Mutating a minibinder against a Leptolyngbya transcriptional regulator

The target is a helix-turn-helix transcriptional regulator from an unclassified Leptolyngbya.

Target sequence, possibly a single domain: MPYYPSKRHWDLFDLYQEICAPVAPQTFLARWEVSYTELARLTETSRSTVGHWFATQGRSHRQPSILVCRRLAEVDLLWRYGDRLPPQLIAQWKSQQRWS

Starting binder sequence: SLEAAKKEAKELQFLMGLHANYLERQIAKLPGSEEFRAKAAEVSRRVDEAFEELKRAIEENKGVEEIRRKLNEFIDDVSELAAVVAAEEAKQ

Folding the sequences together gives this model.
């Protein structure tokens, strides 16, 4: 039987929405020096898709989705506070990266 | 500044709150004694209270020192819950 969310589950969602407001790829790269290939890995997109986010004006330019921009905010948070995270959370994050 | 302190407190409240939820799920899975369940429930109650007190301190703009004190109390309570779970996991 599924769990009904507690008040704290909802409060954490509200906090998440505030602290992980969507971040543009350009803003993310101002803090983190990663390649387009690595950015594609972080966002679960392709290097070609990432290239389109930075293309100069024209029909090849694409805006990243709100989900991509929120993922970048999540990564920024985790990387700024990674050394303060409990080991179990870090292990779960690492195991998720092994999926193919 | 107050805004910087509030931002840091919200971020740490979120991260430690996620960990608190993880620990409560682990408690639900552990076949433990009545003593374990009673201790885990008491510490979980204190975690809930500290989370709400921190939320209120932030919402009411209580000042940098008060917000950091409430944040530390919350983190300490989550740390105690983690220790309770770890001790029980070591028995399994």
């Amino acid at each position: 039987m599924p769990y009904y969310p507690s008040k704290r589950h909802w409060d954490l969602f509200d906090l998440y929405q505030e602290i992980c407001a969507p971040v543009a790829p350009q803003t993310f790269l101002a803090r983190w020096e990663v390649s387009y290939t690595e950015l594609a890995r972080l966002t679960e997109t392709s290097r070609s898709t990432v290239g389109h986010w930075f293309a100069t004006q024209g029909r090849s330019h694409r805006q990243p989705s709100i989900l991509v921009c929120r993922r970048l905010a999540e990564v920024d948070l985790l990387w700024r506070y990674g050394d303060r995270l409990p080991p179990q959370l870090i292990a779960q994050w690492k195991s998720q990266q092994r999926w193919s | 500044s107050l805004e910087a302190a509030k931002k840091e407190a919200k971020e740490l409240q979120f991260l430690m709150g996620l960990h608190a939820n993880y620990l409560e799920r682990q408690i639900a899975k552990l076949p433990g004694s009545e003593e374990f369940r009673a201790k885990a429930a008491e510490v979980s109650r204190r975690v809930d209270e500290a989370f709400e007190e921190l939320k209120r301190a932030i919402e009411e703009n209580k000042g940098v020192e008060e917000i950091r004190r409430k944040l530390n109390e919350f983190i300490d309570d989550v740390s105690e819950l983690a220790a309770v779970v770890a001790a029980e996991e070591a028995k399994q």

The structures and binding effects described here, however plausible, are all predictions rather than measurements.

The first round changes Gly17 to Phe in the binder's first helix, and the calculation disfavors it. The glycine only grazes target Leu12, and with phenylalanine the complex has no reliable modelled arrangement. A rigid ring may be hard to fit where there was no side chain. The starting design remains the baseline.

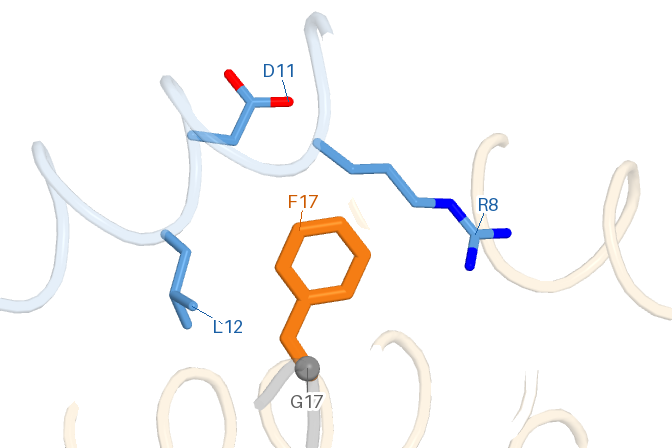
Gly17 to Phe, with the old residue in gray, the new side chain in orange and target Arg8, Asp11 and Leu12 in blue. Only one of the repeated predictions is pictured each time, with dashes for its possible hydrogen bonds; only those that persist from model to model count as bonds in the text.

In the binder's second helix, Glu52 to Arg leaves predicted binding about unchanged. The glutamate forms a salt bridge with target Lys7 but also lies near the like-charged target Asp11, whereas the arginine makes no lasting contact. Losing an attraction and a repulsion together may roughly cancel. The mutation is not kept.

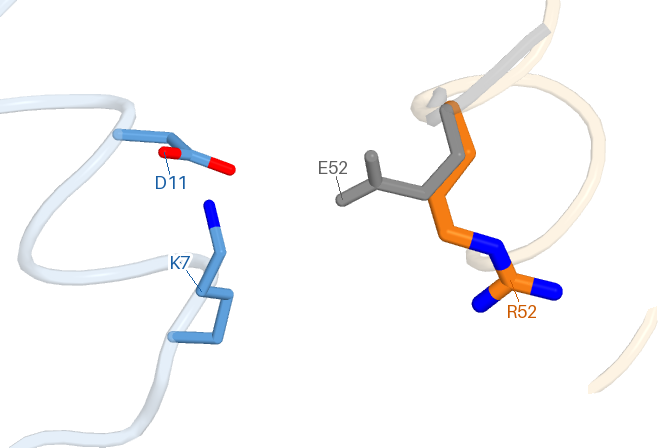
Glu52 to Arg, with target Lys7 and Asp11.

Round three pairs Glu11 to Gln with Phe51 to Glu, and the result is expected to be a weaker binder. Glu11, in the binder's first helix, lies against target Ile19, Leu77 and Tyr81, hydrogen bonds to that tyrosine and forms a salt bridge with target Arg80. Phe51, in the second helix, rests on target Arg8, Asp11, Leu12 and Leu15. The variant cannot be placed with confidence. It gives up a charge pair and puts an acid near target Asp11, and either could be responsible.

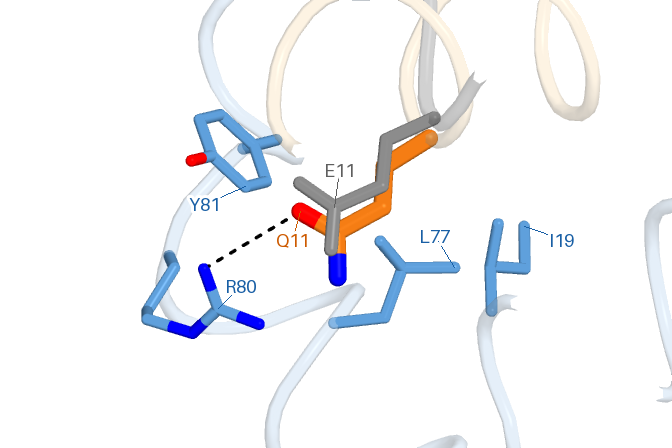
Glu11 to Gln, with target Ile19, Leu77, Arg80 and Tyr81.

Phe51 to Gln, made alone, is predicted to be harmless, though it brings no gain and is not adopted. The glutamine keeps none of the ring's contacts in any steady way. That so much packing can go with little effect suggests that binder Phe51 contributes less than its contacts imply.

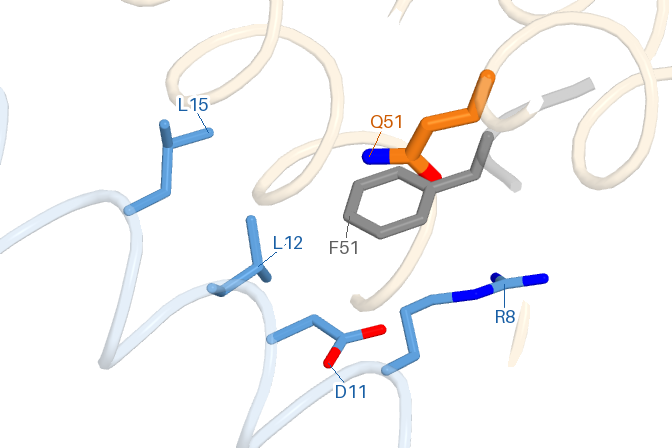
Phe51 to Gln, with target Arg8, Asp11, Leu12 and Leu15.

With Gly17 to Met, predicted binding is again much the same, and the baseline stands. The methionine reaches target Arg8 and Leu12, and binder Met16 gains contact with target Pro86, but binder Phe51 loses its packing on that same arginine and leucine. The flexible chain seems to fit where the ring of round one did not, only to take over surface that was already covered.

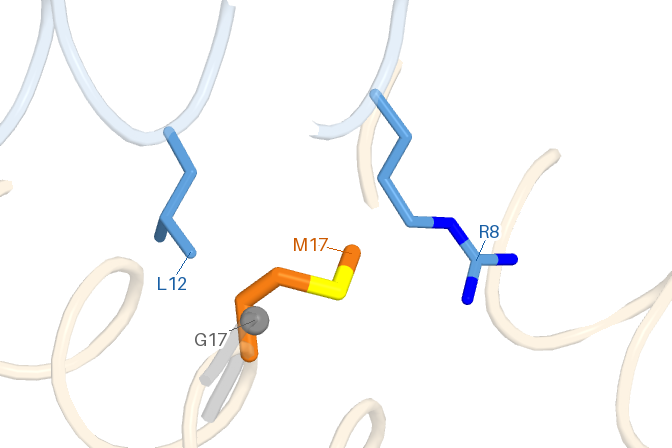
Gly17 to Met, with target Arg8 and Leu12.

The next mutation, Glu11 to Trp, is predicted to be harmful. No dependable complex emerges. Tryptophan cannot reproduce the salt bridge to target Arg80, and its bulk may crowd the space beside target Ile19, Leu77 and Tyr81. Both variants that remove this carboxylate fare badly, which suggests that the site wants an acid despite its hydrophobic neighbors.

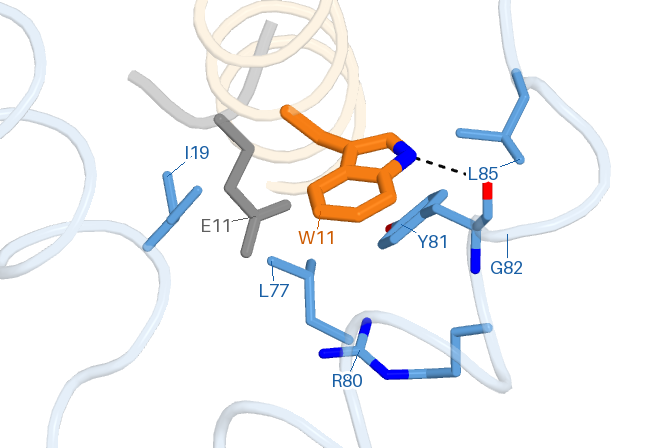
Glu11 to Trp, with target residues including Ile19, Leu77, Arg80 and Tyr81.

Phe51 to Arg reduces predicted binding. The ring's packing on target Arg8, Asp11, Leu12 and Leu15 gives way to an uncertain placement of the binder. Since neutral glutamine is tolerated, loss of the ring is an unlikely explanation by itself. A positive charge close to target Arg8 and the leucines may be the trouble.

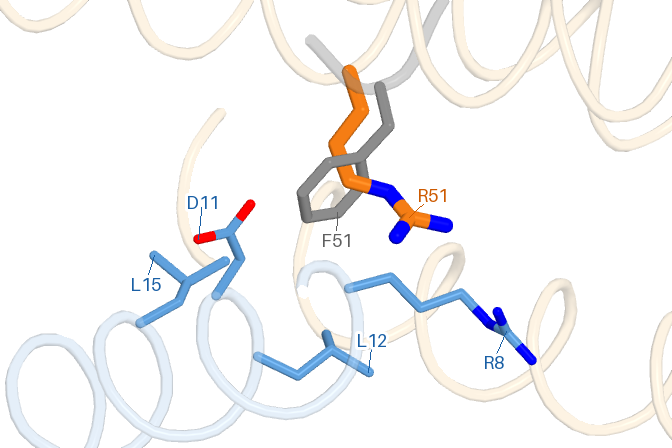
Phe51 to Arg, with target Arg8, Asp11, Leu12 and Leu15.

Round eight combines Glu24 to Lys with Phe51 to Ile, a pair disfavored by the calculation. Glu24, in the binder's first helix, forms a salt bridge with target Arg8, and lysine would turn that attraction into repulsion. Isoleucine keeps position 51 hydrophobic but alters its shape. With no trustworthy model of the complex, the two effects cannot be separated.

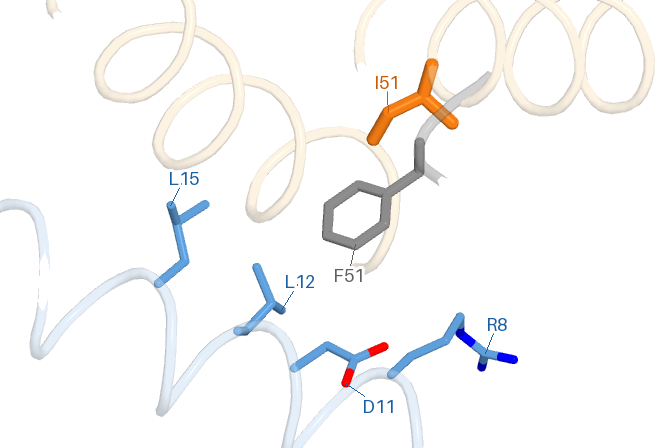
Phe51 to Ile, with target Arg8, Asp11, Leu12 and Leu15.

Phe14 to Tyr, in the binder's first helix, improves predicted binding. Both rings sit among target Leu12, Leu15, Tyr16, Ile19 and Leu77, and the neighboring binder Leu15 now also touches target Leu77. Tyrosine preserves the aromatic fit to this hydrophobic patch and may seat the helix a little differently, but the contacts show no specific role for its hydroxyl. The design with Tyr14 becomes the baseline.

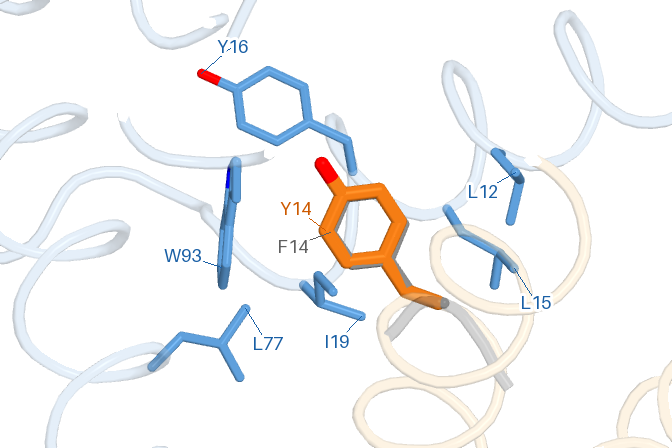
Phe14 to Tyr, with target Leu12, Leu15, Tyr16, Ile19, Leu77 and Trp93.

On this baseline, Glu24 to Arg is expected to give a weaker binder. The salt bridge with target Arg8 dwindles to a glancing contact, and binder Asn21 loses its hydrogen bond to the same residue. Binder Glu52 pairs with target Arg8 instead, and binder Arg25 hydrogen bonds to target Gln92, but these evidently do not compensate. As with lysine earlier, a positive charge seems ill suited to facing an arginine, so Glu24 stays.

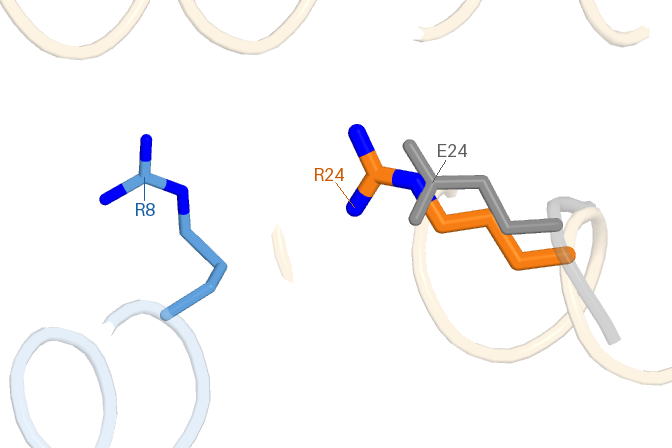
Glu24 to Arg, with target Arg8.

The calculation strongly disfavors the next mutation, Leu15 to Ala in the binder's first helix. The leucine nestles among target Leu77, Tyr81, Leu85 and Trp93, while the alanine variant finds no well-defined position on the target. A methyl group probably leaves a gap in this hydrophobic cluster.

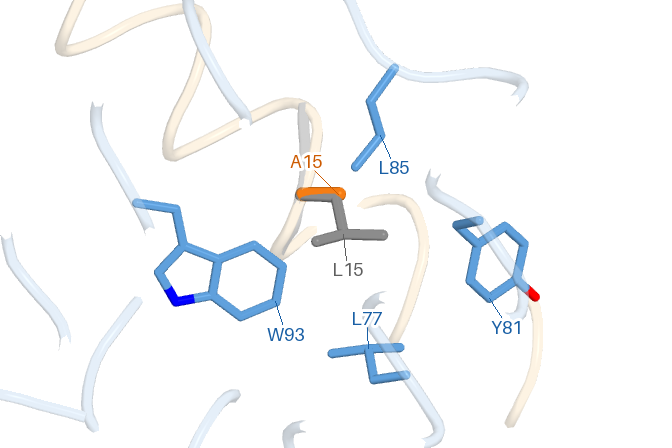
Leu15 to Ala, with the variant laid onto the earlier design's pose beside target Leu77, Tyr81, Leu85 and Trp93.

Tyr14 to Pro is predicted to be very harmful. The ring that fills the patch around target Leu12, Leu15, Tyr16, Ile19 and Leu77 is gone, and no convincing complex remains. Proline also lacks the backbone NH needed for helical hydrogen bonding, so it may distort the binding helix as well.

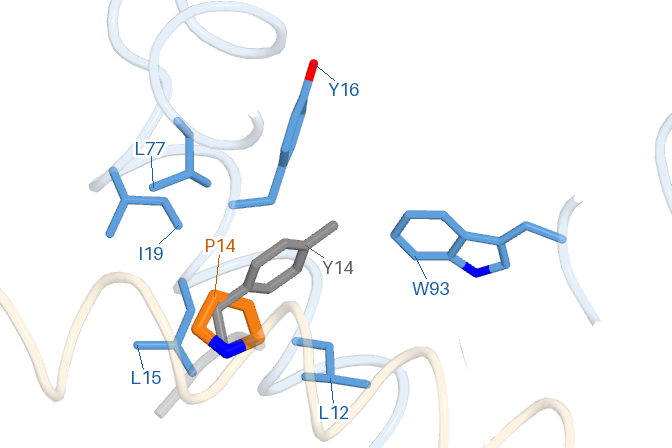
Tyr14 to Pro, with target Leu12, Leu15, Tyr16, Ile19, Leu77 and Trp93.

Round thirteen brings Leu18 to Phe together with His19 to Phe, both in the binder's first helix, and the calculation favors the pair. Leu18 only brushes target Leu12, Leu89 and Trp93, whereas Phe18 lies against target Leu89, Gln92, Trp93 and Gln96. Phe19 keeps the histidine's contact with target Pro86 and adds target Gln88 and Leu89. The rings appear to cover a target helix that was only loosely engaged, although neither can be credited alone. Both join Tyr14 in the baseline.

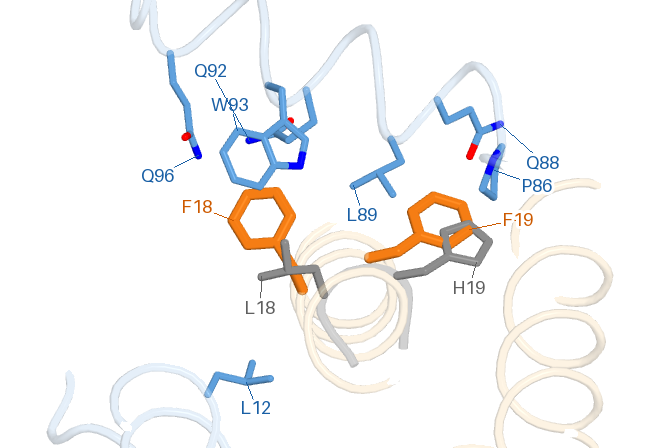
Leu18 to Phe and His19 to Phe, with target residues including Pro86, Gln88, Leu89, Gln92, Trp93 and Gln96.

When Gln13 to Ser is combined with Leu15 to Met, predicted binding is sharply reduced. In the baseline, binder Gln13 rests on target Leu15, and binder Leu15 on target Leu77, Tyr81 and Leu85. The variant's placement is uncertain. Serine may be too short to reach, or unbranched methionine may fill the leucine's site poorly, and this round cannot tell which.

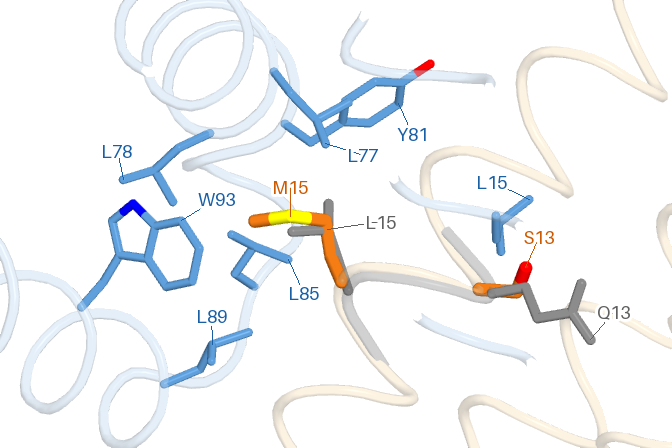
Gln13 to Ser and Leu15 to Met, with target residues including Leu15, Leu77, Tyr81 and Leu85.

Glu8 to Gln, early in the binder's first helix, is expected to make a much weaker binder. The glutamate leans on target Tyr81 and forms a salt bridge with Arg84 in a target loop, while the glutamine scarcely reaches either. The two side chains are nearly the same size, so the lost charge is the likely cause.

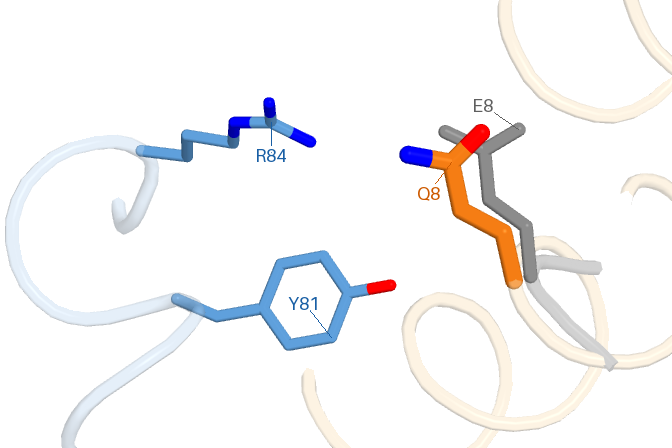
Glu8 to Gln, with target Tyr81 and Arg84.

Leu12 to Ala and Met16 to Ala, made together, are strongly disfavored by the calculation. One helical turn apart, these binder residues touch target Tyr81 and Pro86, respectively. With both shortened, the complex is no longer modelled with confidence. Lost hydrophobic cover along this edge is a reasonable explanation, though each mutation's share is unknown.

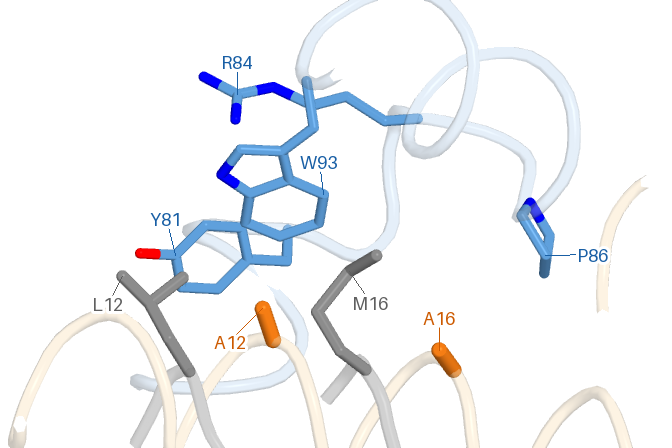
Leu12 to Ala and Met16 to Ala, with target Tyr81, Arg84, Pro86 and Trp93.

Met16 to Tyr greatly improves predicted binding. The tyrosine keeps the contact with target Pro86 and extends to target Leu89, and aromatic rings often stack well on proline. Nearby contacts shift: binder Leu15 leaves target Tyr81, binder Phe18 leaves target Leu89, and binder Phe19 leaves target Pro86. The ring may cover the junction of loop and helix better, but this exchange of contacts does not fully explain so large a gain. The mutation is kept.

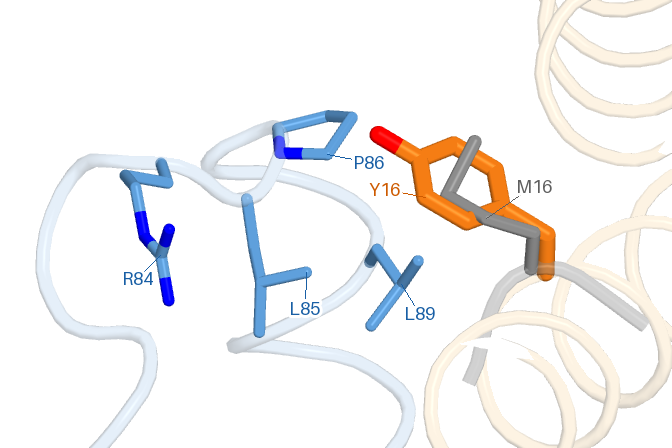
Met16 to Tyr, with target Arg84, Leu85, Pro86 and Leu89.

The best design overall thus carries Phe14 to Tyr, Met16 to Tyr, Leu18 to Phe and His19 to Phe. It is expected to be a much stronger binder than the starting design, and its interface is modelled with confidence.

Final binder sequence: SLEAAKKEAKELQYLYGFFANYLERQIAKLPGSEEFRAKAAEVSRRVDEAFEELKRAIEENKGVEEIRRKLNEFIDDVSELAAVVAAEEAKQ

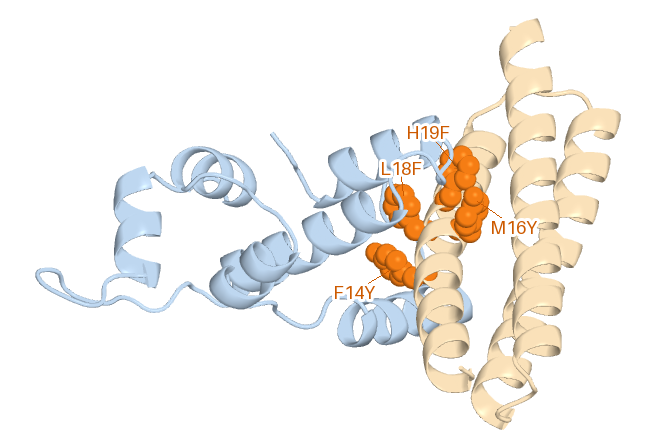
The whole final complex, with the target in pale blue, the binder in pale orange and the side chains that differ from the start as orange spheres.

Against this target, the predictions favor a binder whose first helix presents an aromatic and hydrophobic center. Binder position 14 suits tyrosine, set among target Leu12, Leu15, Tyr16, Ile19 and Trp93. Position 15 suits leucine, against target Leu77, Leu85 and Leu89, and position 16 suits tyrosine, over target Pro86 and Leu89. Phenylalanines at 18 and 19, favored as a pair, cover the target helix from Gln88 to Gln96. Binder Leu12 and Gln13 are sensible to retain, though each was changed only alongside another residue.

Around that center the calculation prefers glutamates: binder Glu11 for target Arg80 and Tyr81, Glu24 for target Arg8, and Glu8 beside target Tyr81, although its salt bridge to target Arg84 is absent from the final model. The second helix appears more forgiving, accepting glutamine at 51 or arginine at 52 without predicted gain. The changes to avoid are removing or reversing the first helix's interface glutamates, shrinking its hydrophobic side chains, and placing proline at 14, phenylalanine at 17 or arginine at 51.